Engineer: The target is a HIT family protein from Actinomycetota: MPSVFTKIMNKELPGHFVWEDKDCIAILSINPIQTGHALVIPRVEVDHWLDVPPQLAAHLFLVAQKIGHAQKAAFRSPRVGLIIAGEEVPHTHLHVIPMFNIADLNFAHAKTSIPPTDLAATAQLLQSHLSSTS

The starting binder is a nanobody: QLQLVESGGGLVQAGGSMRLSCAASGFIYILSMGWHRQAPGKQRELVAKIGETYPNYDDSVKGRFTISRDNTKNTVYLQMNSLKVEDTAVYYCAARYIEGGMSGSYWGQGTQVTVSS

This is the structural model for those sequences.
Amino acid sequence: MPSVFTKIMNKELPGHFVWEDKDCIAILSINPIQTGHALVIPRVEVDHWLDVPPQLAAHLFLVAQKIGHAQKAAFRSPRVGLIIAGEEVPHTHLHVIPMFNIADLNFAHAKTSIPPTDLAATAQLLQSHLSSTS
Amino acid sequence: QLQLVESGGGLVQAGGSMRLSCAASGFIYILSMGWHRQAPGKQRELVAKIGETYPNYDDSVKGRFTISRDNTKNTVYLQMNSLKVEDTAVYYCAARYIEGGMSGSYWGQGTQVTVSS
Repeated sequence: MPSVFTKIMNKELPGHFVWEDKDCIAILSINPIQTGHALVIPRVEVDHWLDVPPQLAAHLFLVAQKIGHAQKAAFRSPRVGLIIAGEEVPHTHLHVIPMFNIADLNFAHAKTSIPPTDLAATAQLLQSHLSSTS
Repeated sequence: QLQLVESGGGLVQAGGSMRLSCAASGFIYILSMGWHRQAPGKQRELVAKIGETYPNYDDSVKGRFTISRDNTKNTVYLQMNSLKVEDTAVYYCAARYIEGGMSGSYWGQGTQVTVSS
């Protein structure tokens, strides 16, 4: 059964994309801990990040770094956090989160019911900083 | 129309076993399903949940309860073994789901489980 992320990549479910290449995507979380919370996701469905092929794992970190630079520029966060968990969805995804304090890396603080129009606006802002930065 | 229909509750003797079922219908995509319980005068607490694959259990039920999910029927099961009087509660099925680019939570009506000594 394909994961929720595979369904988003296949356009069977909606997503707010900020990055796409041949190996991975990045989308906004629909339950962000902080505005701009993004997920960097390999196209290949590998459950645990320890099992991701090394070259792909390195690429995911490079993309996460590019996303983080865009987040700092767009949201002026002093830091950017990185979490890999994978409990709910068995498809590797890197949480890249603008961080103003350590509580911004706590999933208990994830927001719900974010309007799709707000996510679309956030994605456009991040996209603009990814185009101008690279 | 979203629905979560619980079944399987009732009265059971301490040390006994019981199986709860929760059938989901009307959902576009379910991220996880699980069970919470509420004893009289207490807050509702997580018992067990299962995402697309992996279960998670409250420490008080670990080793005694097993959650499983049948994706072909959109149904989650809670097998409760070695039941104790303190397991007495209303058990609520819950689903975390995605619809229209948003996530949500949906709750069943609850089913009473009573464990007698």

How does it sit?

Analyst: Numbering each chain sequentially, CDR1 meets the target's helical V4 and K7, CDR2 lies along its D47 and E87 to P90 loop, and CDR3 reaches its I30, N31, S113 and P116. All structures and outcomes here are computed, not measured.

Engineer: The binder's N56 hydrogen-bonds to target E87. What does N56R do?

Analyst: Predicted binding is weaker. No reliable pose emerges, so new contacts are unknown. Arginine complements the charge but may be too long for this spot.

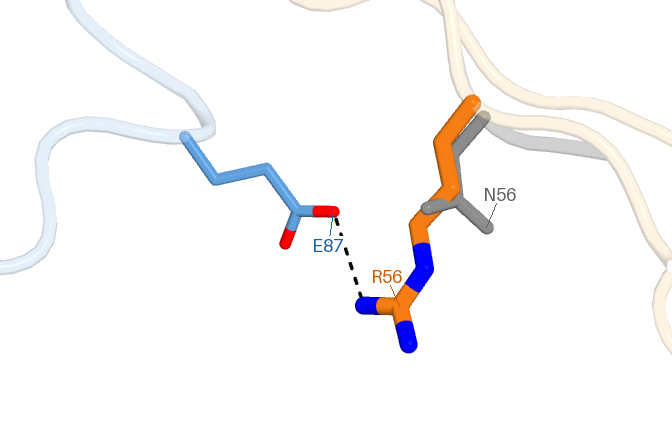
N56R near target E87, with the old side chain gray, the new one orange and target residues blue. Throughout, dashed lines are the polar contacts of just the one model drawn; only those that persist from model to model count as bonds in the text.

Engineer: Our Y54 rests against target D47 and hydrogen-bonds to it. How about Y54V?

Analyst: The modelled interface deteriorates, and the binder's placement is uncertain. Valine probably lacks the reach and polar group needed to engage D47.

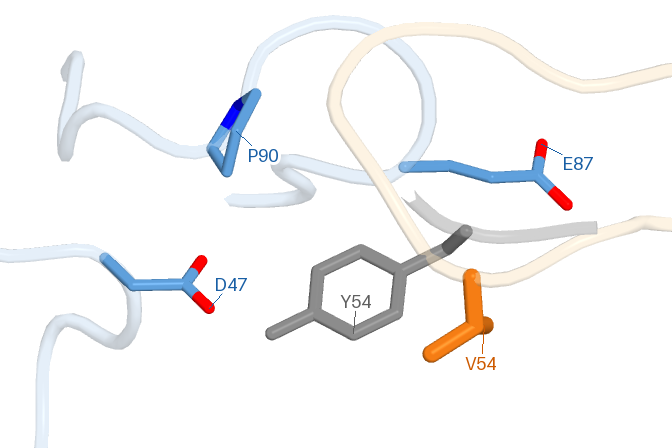
Y54V overlaid on the earlier pose, with target D47, E87 and P90.

Engineer: L31A changes a leucine that touches target V4. What happens?

Analyst: It weakens predicted binding. There is no dependable structure to inspect, but alanine plausibly gives up that hydrophobic contact.

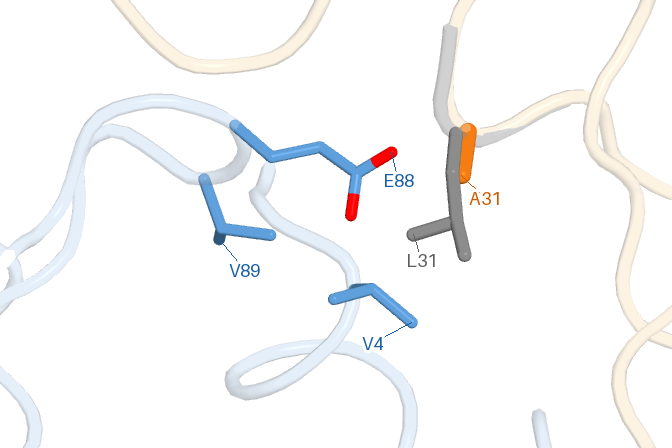
L31A placed on the earlier pose, beside target V4, E88 and V89.

Engineer: And R96G, where the arginine forms a salt bridge with target E88?

Analyst: Binding is expected to be weaker, with the docking unresolved. Glycine cannot make that bridge and may also loosen CDR3.

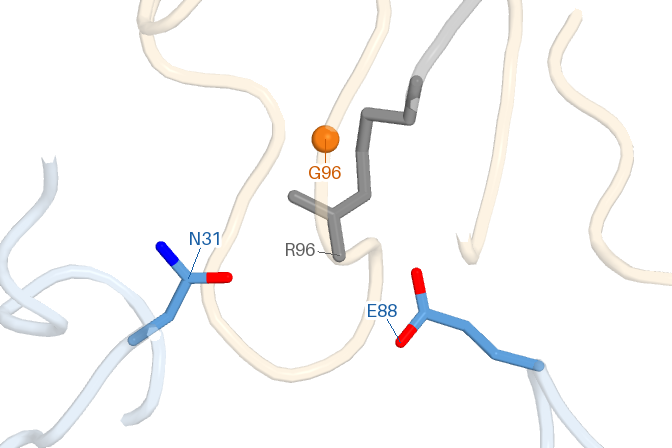
R96G with target N31 and E88.

Engineer: Back at the tyrosine bonded to target D47, how does Y54D fare?

Analyst: This candidate's modelled interface deteriorates. Its geometry is uncertain, but losing the ring and placing an acid near D47 could both hurt.

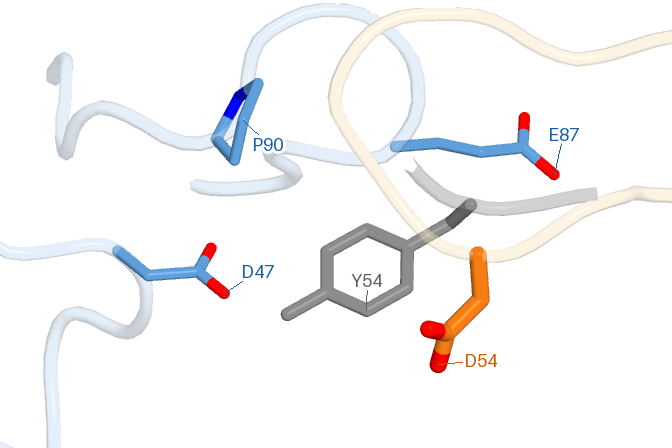
Y54D superimposed on the earlier pose, with target D47, E87 and P90.

Engineer: Our E52 hydrogen-bonds to the backbone of target V4, pairs backbone to backbone with E88, and touches V89 and P90. What about E52M?

Analyst: Predicted binding weakens, leaving no trustworthy pose. V4 begins a helix, where exposed backbone amides welcome a carboxylate, so methionine probably forfeits that anchor.

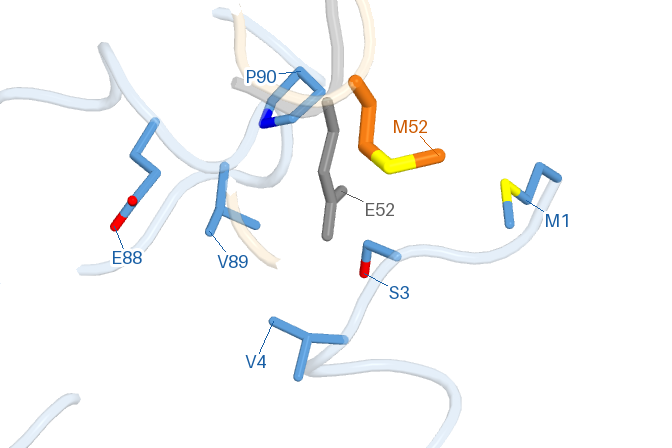
E52M on the earlier pose, near target V4, E88, V89 and P90.

Engineer: Suppose Y54R replaces the tyrosine contacting target D47.

Analyst: The result is weaker predicted binding and no settled arrangement. With valine, aspartate and arginine all falling short, tyrosine's ring and hydroxyl seem to matter more than charge.

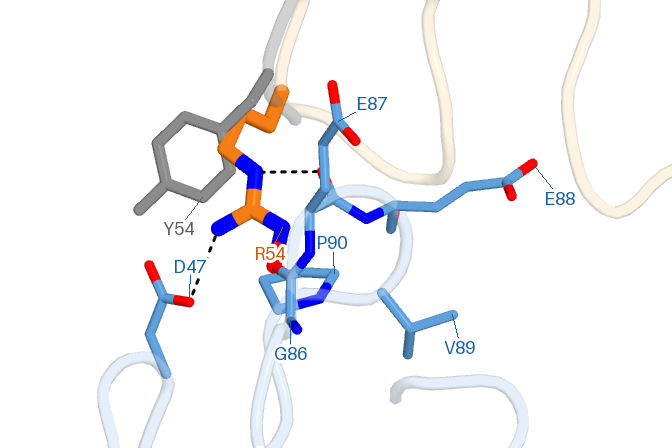
Y54R with target D47 and the G86 to P90 loop.

Engineer: What does E52I do at the glutamate linking target V4 and the E88 loop?

Analyst: The interface deteriorates in the model, and its contacts cannot be assigned. Like methionine, isoleucine presumably cannot replace the hydrogen bond to V4.

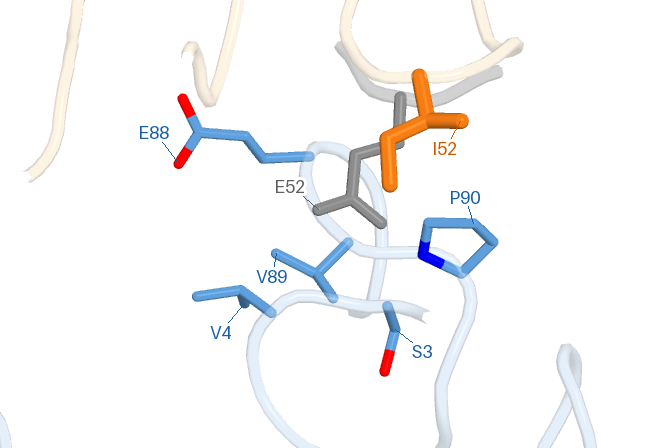
E52I overlaid on the earlier pose, with target S3, V4, E88, V89 and P90.

Engineer: Our I98 sits against target I30. How does I98R compare?

Analyst: Predicted binding is weaker, without a clear pose. A long, charged side chain likely suits that nonpolar contact poorly.

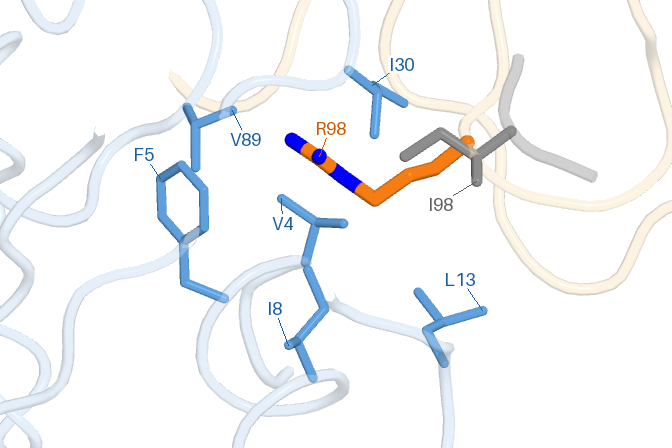
I98R on the earlier pose, among target V4, F5, I8, L13, I30 and V89.

Engineer: Our G51 only grazes target E88. What comes of G51Y?

Analyst: The modelled interface deteriorates. The binder cannot be placed reliably; perhaps the ring crowds the target loop or distorts CDR2.

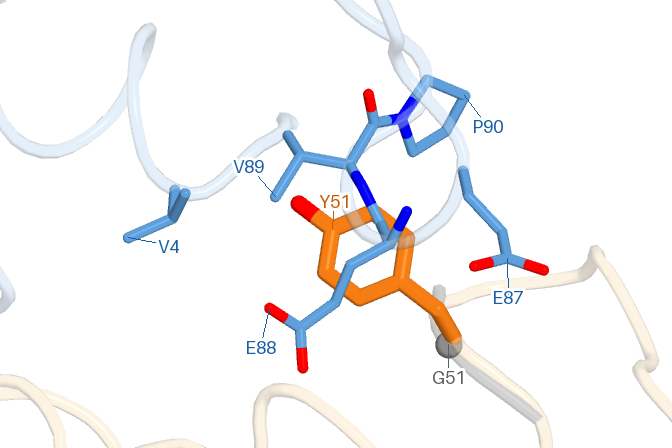
G51Y placed on the earlier pose, with target V4 and E87 to P90.

Engineer: And L31W, at the leucine touching target V4?

Analyst: That mutation weakens predicted binding and leaves the pose in doubt. Since both alanine and tryptophan do worse, the site may need a medium-sized hydrophobic group.

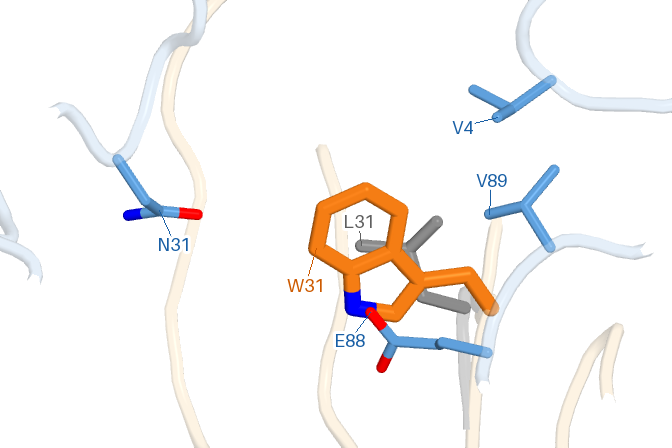
L31W superimposed on the earlier pose, with target V4, N31, E88 and V89.

Engineer: Our G104 makes no consistent target contact. What about G104F?

Analyst: Expected binding is weaker, with no credible pose. The contacts don't explain it, though CDR3 may need glycine's flexibility. The working design is still the starting sequence.

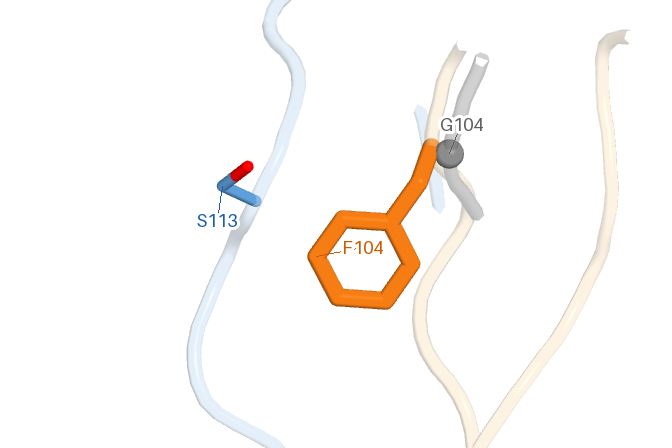
G104F with target S113.

Engineer: Our G101 lightly brushes target P14, I30 and L119. What does G101L do?

Analyst: The modelled interface improves. L101 nestles against target P14, G15, H16 and P116, probably covering surface that glycine leaves open. Our N56 also gains close contact with target E87. G101L enters the working design.

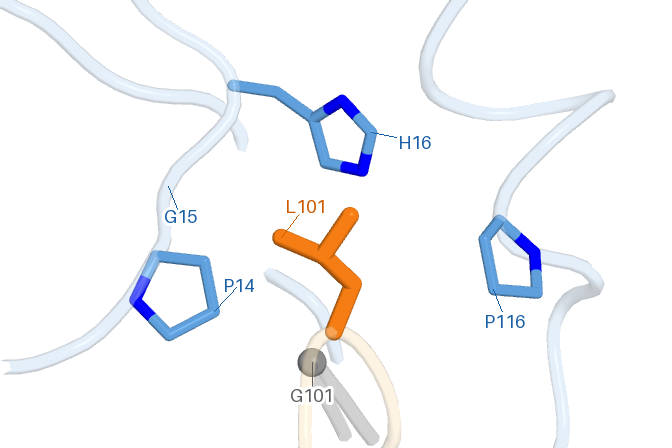
G101L with target P14, G15, H16 and P116.

Engineer: On that background, T53K changes a threonine that just skims target P90. How does it fare?

Analyst: Predicted binding is much stronger. K53 forms a salt bridge with target D47 and lies against P90. Lysine seems to suit both, offering a charged tip to the acid and a hydrocarbon stem to the proline. The working design now carries G101L+T53K.

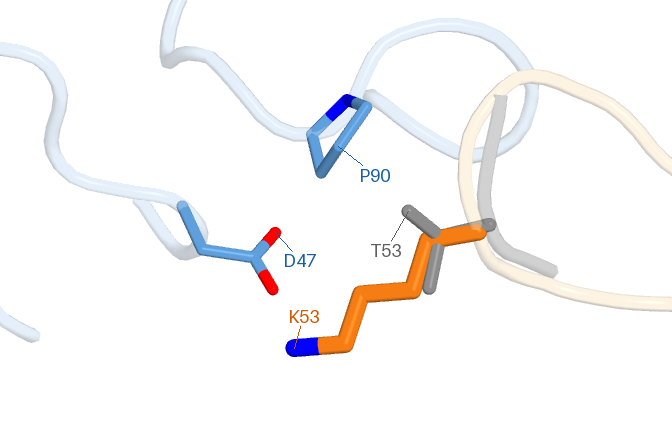
T53K with target D47 and P90.

Engineer: Our E52 still bonds to the backbones of target V4 and E88 and touches V89 and P90. What if E52R is added?

Analyst: The modelled interface deteriorates sharply. R52 keeps the backbone bond to E88 and the P90 contact but loses V4 and V89, while our L31 gains contact with target E88. As with methionine and isoleucine, the missing carboxylate is the likely cause, and a positive charge may also be unwelcome at the helix's start. E52 stays.

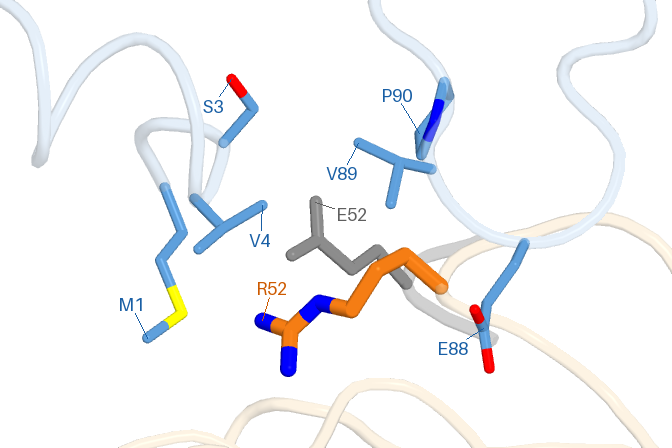
E52R with target M1, S3, V4, E88, V89 and P90.

Engineer: Which candidate ranks highest overall?

Analyst: G101L+T53K, with a confidently modelled interface and far stronger predicted binding than the start: QLQLVESGGGLVQAGGSMRLSCAASGFIYILSMGWHRQAPGKQRELVAKIGEKYPNYDDSVKGRFTISRDNTKNTVYLQMNSLKVEDTAVYYCAARYIEGLMSGSYWGQGTQVTVSS

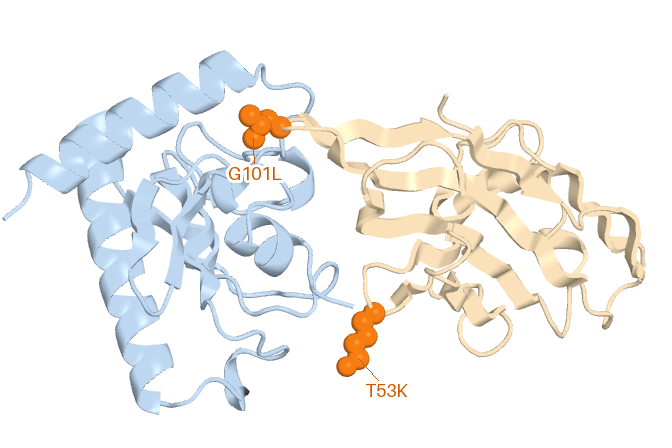
The final complex, with the target pale blue, the binder pale orange and the T53K and G101L side chains as orange spheres.

Engineer: So what does this target want from a binder?

Analyst: The predictions favor well-placed partners for its acids: the binder's K53 and Y54 for target D47, N56 for E87, and S32 and R96 for E88. They also favor glutamate at binder position 52, bonding to the target's V4 backbone.

Around those, they favor hydrophobic contact: L31 on target V4, I98 on target I30, and L101 against the target's P14 to H16 stretch and P116. The binder's Y29, M102 and S103 add contacts, though, as with S32, no mutation tests them.

They argue against removing the acid at 52, the tyrosine at 54 or the arginine at 96, greatly resizing L31, or putting aromatic rings at G51 or G104. Positive charge apparently helps only where it fits: lysine at 53 strengthens predicted binding, whereas arginine at 52, 54, 56 or 98 weakens it.